Editing a nanobody against a DUF1018 protein

The target is a DUF1018 domain-containing protein from Flavobacteriales, possibly one domain of the full protein. Its site combines helices with neighbouring loops.

Target sequence: MITTDQIKTIQTIFSSKKKLDRDERLAYISGFFQQDIKSLKDLTKIQAIHLTRHLNGEETKQFQIYAYFDTQNPQHRALLARCHELGWVQDDNPNFVDLNRLGAWLISKRSPVKKALQDMSHKEVSKVIFAIENMIKGKYQ

Starting nanobody (VHH): EVQLVESGGGLVQTGDSLRLSCAASGSDFSIDSMAWFRQAPGKQRELVARVTSDGSTYYADFAKVRFTISRDTAKQTVYLQMSSLRPEDTAVYYCAVFIFRLAYWGQGTQVTVSS

Structure prediction before any mutation:
């Protein structure tokens, strides 16, 4: 069953991201699971994990558009190959780059160029490739 | 469908050399890079070396001095020349080929280095 730490985590996420009272939160959660949830204590550990990932946006593809690539662009192809080396691949299909993870990183504070990949110049993509290559060096030290 | 054929693994003694090869066939697209990874028992798979279509190479630190990656683009074949082998090089060595966002992996070839 759900742990006390998981309950606190879910409550914190709801407080930081939404202005919903207790009944409104439970209605939201009931809609998410398609089941009548009367209390957070009624969730399983696995349901709590799924809800937490959903509330944090980890299960959505919302960042994938920033990683859309041009198959005719050699730099885009090189970047995708570096993502394989870094292990940024889909959990359920590990032969494929996780474009949502790449896209989220591209617009994050860690990226040297905060743009969609297709909007970057040649020099800008070079900076991104260099940053990813440095992460690879750190991973395989 | 891309097929990878690996060869060259085996049992050798410390100080020996081995040459691994991996031929890729069946691709309708240019291969962007070819790589060798290895996985020792109880460890995660790790990058050994890569070579890109333009001939640029990268080596993990443990491989920089003792290993050489090379590529025959006409044959779509990648090689790993391993010299001065040590027991810690014992692992399954995997060939990988990357095409856009997709990776293809070989079945792996065992390299065992005895003391």
């Amino acid at each position: 069953m759900i742990t006390t730490d998981q309950i606190k985590t879910i409550q914190t996420i709801f407080s930081s991201k939404k202005k919903l009272d207790r009944d409104e939160r439970l209605a939201y959660i009931s809609g998410f699971f398609q089941q009548d949830i009367k209390s957070l204590k009624d969730l399983t550990k696995i349901q709590a994990i799924h809800l937490t990932r959903h509330l944090n946006g980890e299960e959505t593809k919302q960042f994938q558009i920033y990683a859309y690539f041009d198959t005719q662009n050699p730099q885009h192809r090189a970047l995708l190959a570096r993502c394989h080396e870094l292990g940024w691949v889909q959990d359920d299909n590990p032969n494929f780059v996780d474009l949502n993870r790449l896209g989220a990183w591209l617009i994050s504070k860690r990226s040297p160029v905060k743009k969609a990949l297709q909007d970057m110049s040649h020099k800008e993509v070079s900076k991104v490739i260099f940053a990813i290559e440095n992460m690879i060096k750190g991973k395989y030290q | 469908e891309v097929q990878l054929v690996e060869s060259g693994g085996g049992l050798v003694q410390t100080g020996d050399s081995l040459r691994l090869s991996c031929a890729a066939s069946g691709s309708d697209f240019s291969i962007d890079s070819m790589a060798w990874f290895r996985q020792a028992p109880g460890k995660q798979r790790e990058l050994v070396a890569r070579v890109t279509s333009d001939g640029s190479t990268y080596y993990a630190d443990f491989a920089k001095v003792r290993f050489t990656i090379s590529r025959d683009t006409a044959k779509q074949t990648v090689y790993l020349q391993m010299s001065s082998l040590r027991p810690e090089d014992t692992a399954v060595y995997y060939c990988a080929v990357f095409i856009f966002r997709l990776a293809y992996w070989g079945q792996g070839t065992q390299v065992t280095v005895s003391s």

Numbering runs sequentially along each chain, without an antibody scheme. All structures and binding verdicts here come from computation, with no experimental measurement. Each trial edits the template, meaning the best design so far.

1. What do S33T in CDR1 and R101I in CDR3 do? Prediction: the pair scores above the starting design and becomes the template. T33 keeps serine's hydrogen bond to the target's R82. I101 retains arginine's backbone bonds to the target's H84 and V97 and its packing on F69, F96, V97 and L99, and adds L80. This greasy pocket plausibly prefers an uncharged side chain, though neither edit is tested alone.

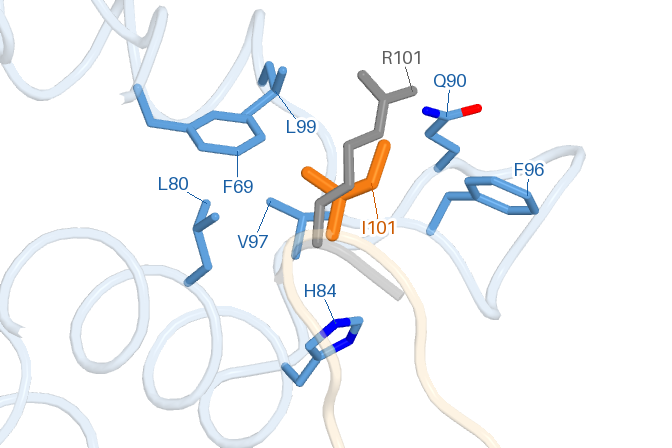
R101I, with the old side chain gray, the new one orange and target residues, including F69, L80 and F96, blue. The close-ups each come from a single predicted structure, whose polar contacts are dashed; the text counts only contacts that most of the models share.

2. How do R50E and Y58Q fare in CDR2? Prediction: affinity decreases sharply, and the variant has no reliable pose. In the template, R50 forms a salt bridge with the target's E85, despite lying near its positive R82, and Y58 rests on the target's K137. Glutamate would probably repel E85, while glutamine gives up the ring.

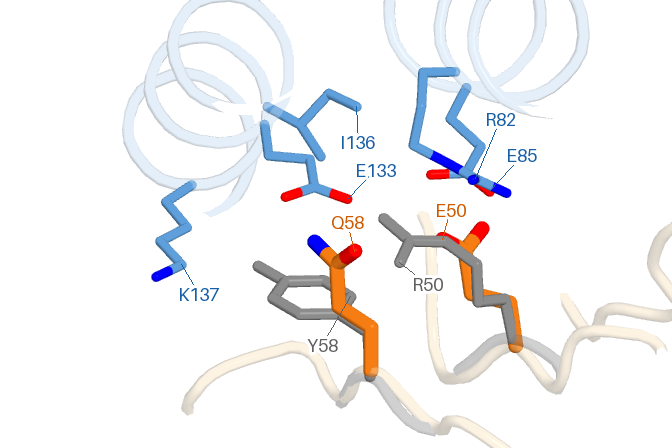
R50E and Y58Q, laid onto the template's pose, near the target's R82, E85 and K137.

3. What about Y58F in CDR2 with L102R in CDR3? Prediction: the variant ranks better, and both edits carry forward. Where tyrosine touched the target's K137, F58 also meets I136, Y140 and Q141, and the binder's Y59 and K64 now reach Q141. R102 keeps leucine's contact with the target's F96 but loses N95. Dropping the hydroxyl may let the ring settle against this patch, although the edits share the credit.

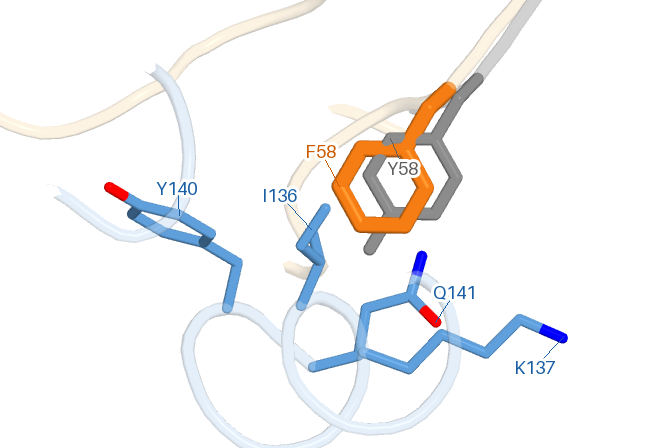
Y58F beside the target's I136, K137, Y140 and Q141.

4. What follows from F100G and R102P in CDR3? Prediction: the pair is inferior by the score. Glycine gives up phenylalanine's packing on the target's F69, T71 and R77, while proline still touches its F96. Between them, the binder's I101 loses its backbone bond and packing with the target's V97, suggesting a change in loop shape.

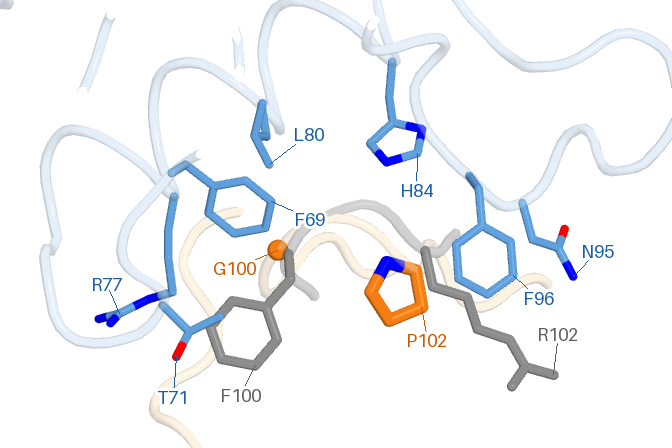
F100G and R102P near the target's F69, T71, R77 and F96.

5. How does CDR3 respond to F98W and R102Y? Prediction: the variant scores far below the template. W98 extends phenylalanine's contacts with the target's A81 and H84 to E85. Y102 stays on the target's F96 and adds a backbone bond to H84. However, the binder's R50 and A103 lose packing on the target's R82 and H84, respectively, so the larger rings may displace their neighbours.

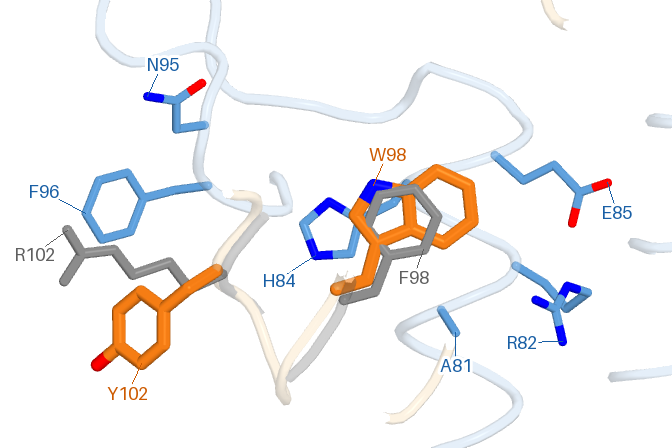
F98W and R102Y near the target's A81, H84, E85 and F96.

6. What do D32R in CDR1 and F58M in CDR2 bring? Prediction: together they are harmful. Aspartate lay against the target's R77, where arginine now sets like charges side by side. Methionine keeps the target's I136 and K137 but loses the ring's contacts with Y140 and Q141. Either change could be responsible.

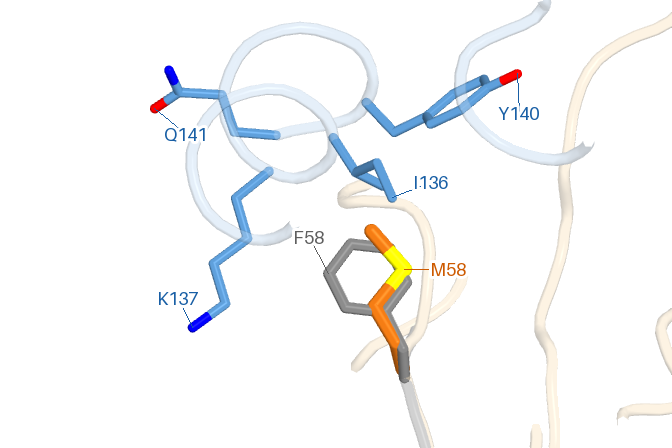
F58M beside the target's I136, K137, Y140 and Q141.

7. What happens with Y59S in CDR2 and F100Y in CDR3? Prediction: the variant ranks about level, and the template stays. Y100 lies on the target's F69, T71 and R77, as phenylalanine did. The backbone bond from position 59 to the target's Q141 disappears, as does packing on Q141 by the binder's F58 and K64, so those contacts appear to matter little.

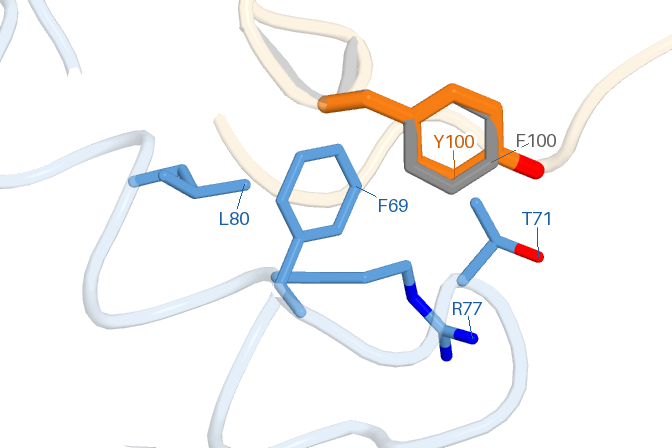
F100Y beside the target's F69, T71, R77 and L80.

8. How do T52Q in CDR2 and F98N in CDR3 compare? Prediction: the variant ranks much worse, with no dependable pose. T52 only grazed the target's R82, whereas F98 lay on its A81 and H84. Exchanging that ring for a small polar group is a likely cost, though the longer glutamine may contribute.

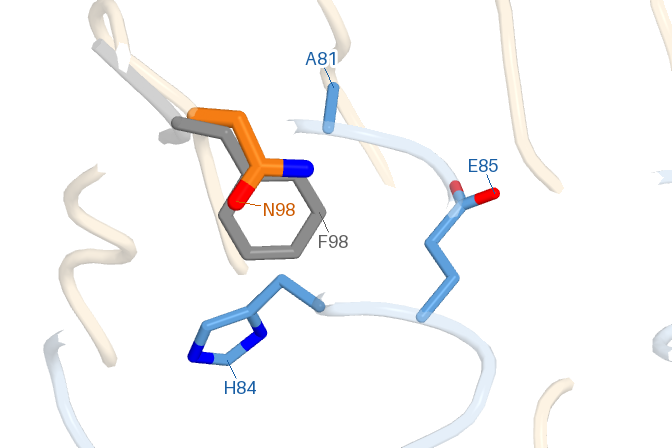
F98N near the target's A81, H84 and E85.

9. What of R50Y in CDR2 with F100I in CDR3? Prediction: affinity decreases steeply, and the pose is uncertain. Tyrosine cannot replace arginine's salt bridge to the target's E85, and isoleucine removes the ring that lay on its F69, T71 and R77. As in trial 2, losing the positive charge is a plausible cause, but it is not isolated.

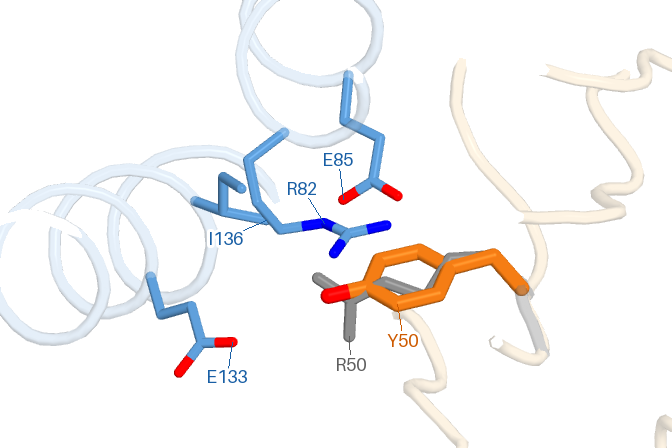
R50Y, laid onto the template's pose, near the target's R82 and E85.

10. What does A103H do in CDR3? Prediction: it scores below the template. Histidine keeps alanine's contacts with the target's H84 and N95, including the backbone bond to N95. Nearby, the binder's I101 loses its bond to the target's H84 and trades L80 for R77, suggesting that the added bulk shifts the loop.

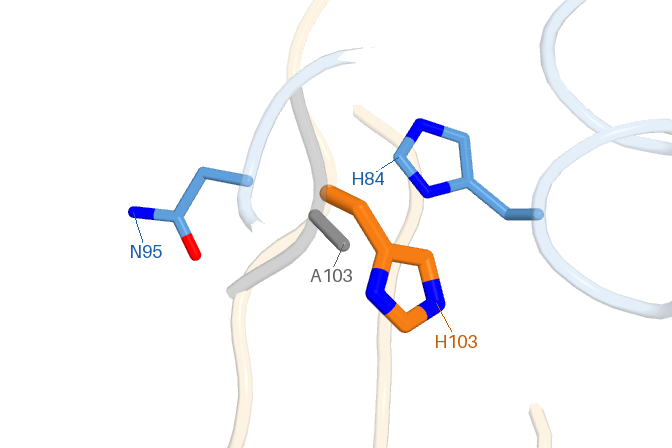
A103H beside the target's H84 and N95, with the old binder laid onto the new pose.

11. What comes of S30I in CDR1 and Y59F in CDR2? Prediction: the pair is harmless but brings no clear gain, so the template stays. Isoleucine loses serine's hydrogen bond to the target's R77, and position 59 again loses its bond to the target's Q141. Both bonds seem dispensable.

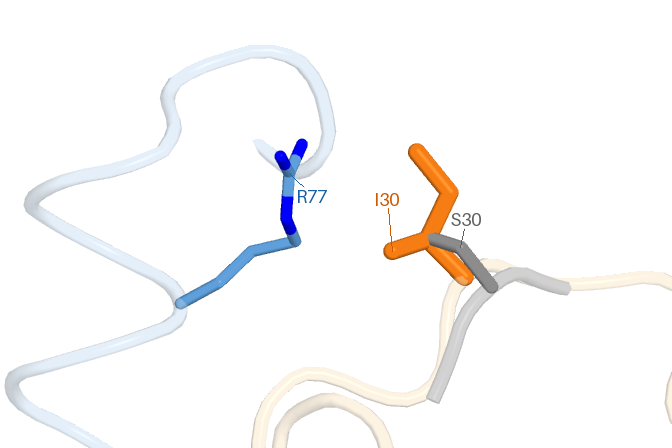
S30I beside the target's R77.

12. What does F100G do on its own in CDR3? Prediction: it is helpful and enters the template. The ring's packing on the target's F69, T71 and R77 gives way to faint contact with R77, L80, A81 and H84, while the binder's S30 gains a backbone bond to R77. The contacts do not readily explain the gain; glycine's flexibility may ease the loop. Trial 4 differs only by R102P, which points to proline as its problem.

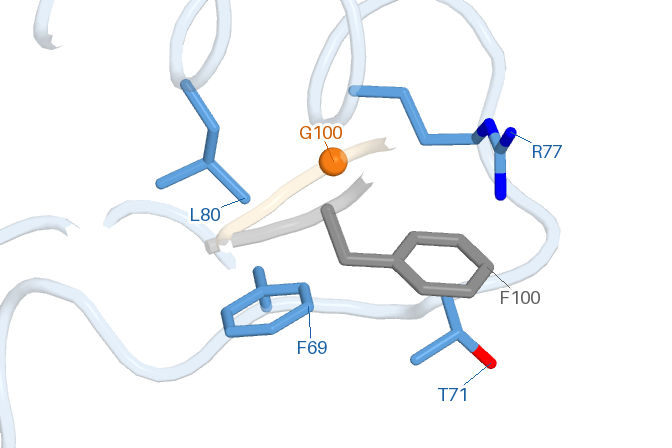
F100G near the target's F69, T71, R77 and L80.

13. How does A103T fare in CDR3? Prediction: it is inferior by the score. Threonine keeps the backbone bond to the target's N95 and hydrogen-bonds to its H84, but loses alanine's packing on both. Taken with trial 10, this suggests little room here for a larger side chain.

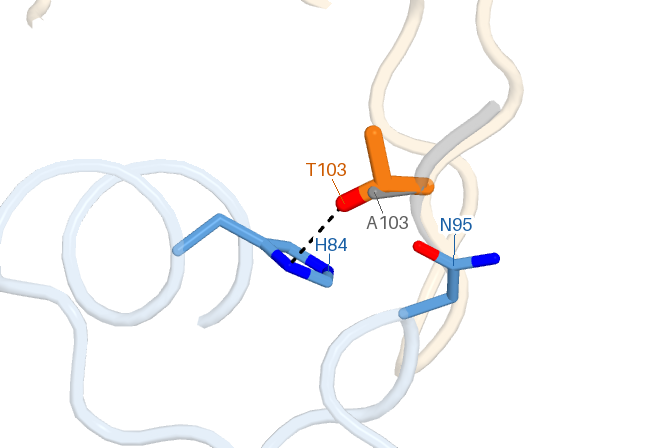
A103T beside the target's H84 and N95.

14. What about F58T in CDR2 with I101T in CDR3? Prediction: the variant scores far below the template. T58 makes no lasting contact with the target's I136, K137, Y140 or Q141, all of which phenylalanine touched. T101 keeps its backbone bonds and the target's F69, and meets L80, but loses packing on F96, V97 and L99. Threonine is probably too small and polar for one or both patches.

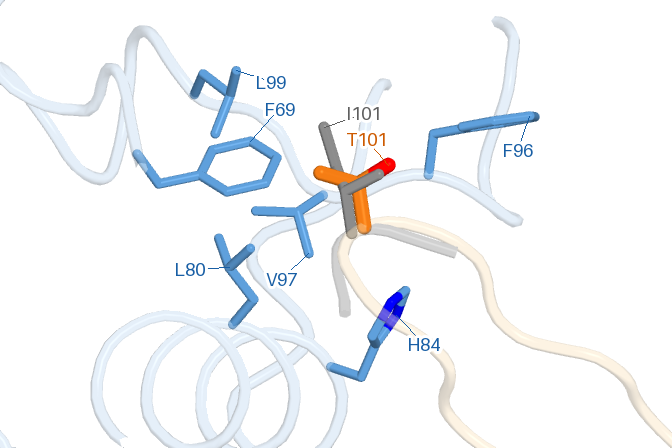
I101T among the target's F69, L80, F96, V97 and L99.

15. What do F29L in CDR1 and F58W in CDR2 change? Prediction: affinity is roughly unchanged, and the template stays. Position 29 has no stable target contact before or after. W58 loses the target's K137 and Q141 but holds I136 and Y140, which may be the more important partners for a ring here.

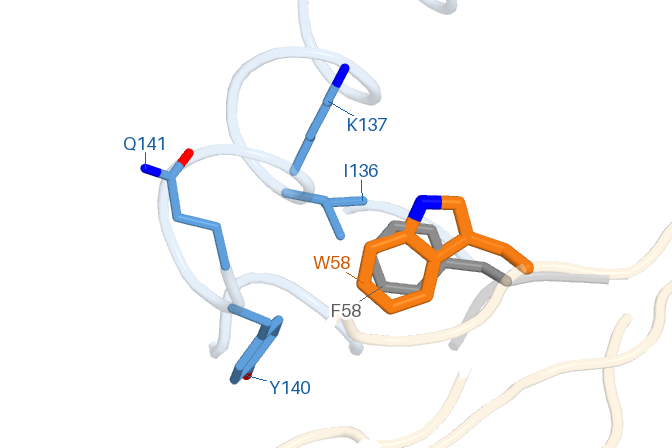
F58W beside the target's I136, K137, Y140 and Q141.

16. How does CDR3 take F98I and G100P? Prediction: the pair is very harmful. I98 still meets the target's A81 and H84, and P100 packs on its R77, L80 and A81, which glycine only brushed. Yet the binder's I101 loses the target's F96, and D32 moves its salt bridge from the target's R77 to R82. Loss of the ring, a stiffer backbone or both could be responsible.

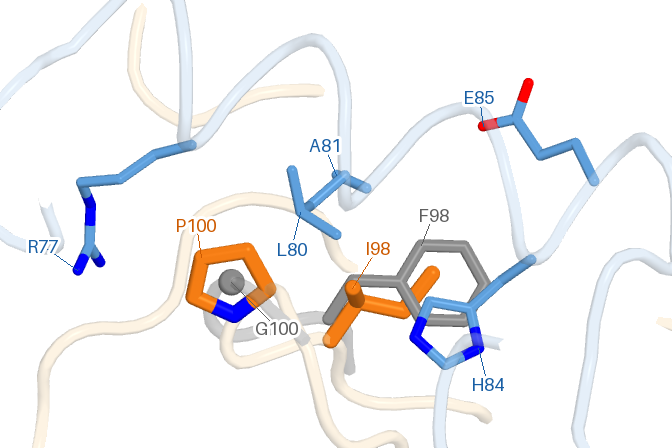
G100P and F98I near the target's R77, L80, A81 and H84.

The best design comes from trial 12 and carries S33T, Y58F, F100G, R101I and L102R. It ranks far better than the start, with a confidently predicted interface.

Final sequence: EVQLVESGGGLVQTGDSLRLSCAASGSDFSIDTMAWFRQAPGKQRELVARVTSDGSTFYADFAKVRFTISRDTAKQTVYLQMSSLRPEDTAVYYCAVFIGIRAYWGQGTQVTVSS

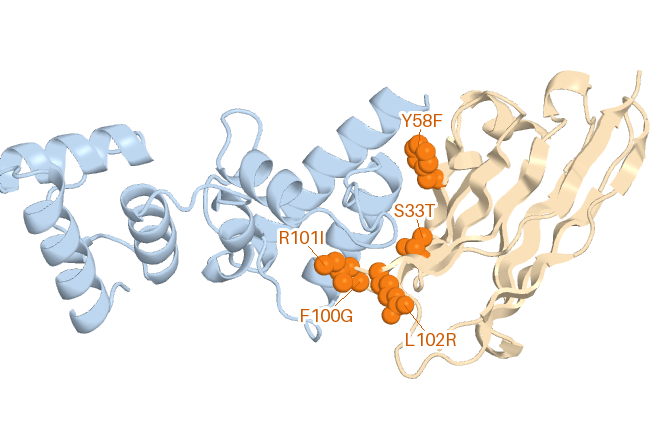
The final complex, with the target pale blue, the binder pale orange and side chains that differ from the start as orange spheres.

What does this target want? The predictions favor hydrophobic isoleucine at binder position 101, set among the target's F69, F96, V97 and L99, with backbone bonds to H84 and V97. They favor phenylalanine at 98 against the target's A81 and H84, and phenylalanine or tryptophan at 58 against its I136 and Y140. The binder's R50 and D32 supply opposite charges for the target's E85 and R77. Most of these preferences rest on paired edits, while single edits support glycine at 100 and alanine at 103.

The predictions argue against reversing those charges, putting small polar side chains at 58, 98 or 101, enlarging 103, or placing proline at 102. Binder positions 29, 30 and 59 appear tolerant of the edits tried.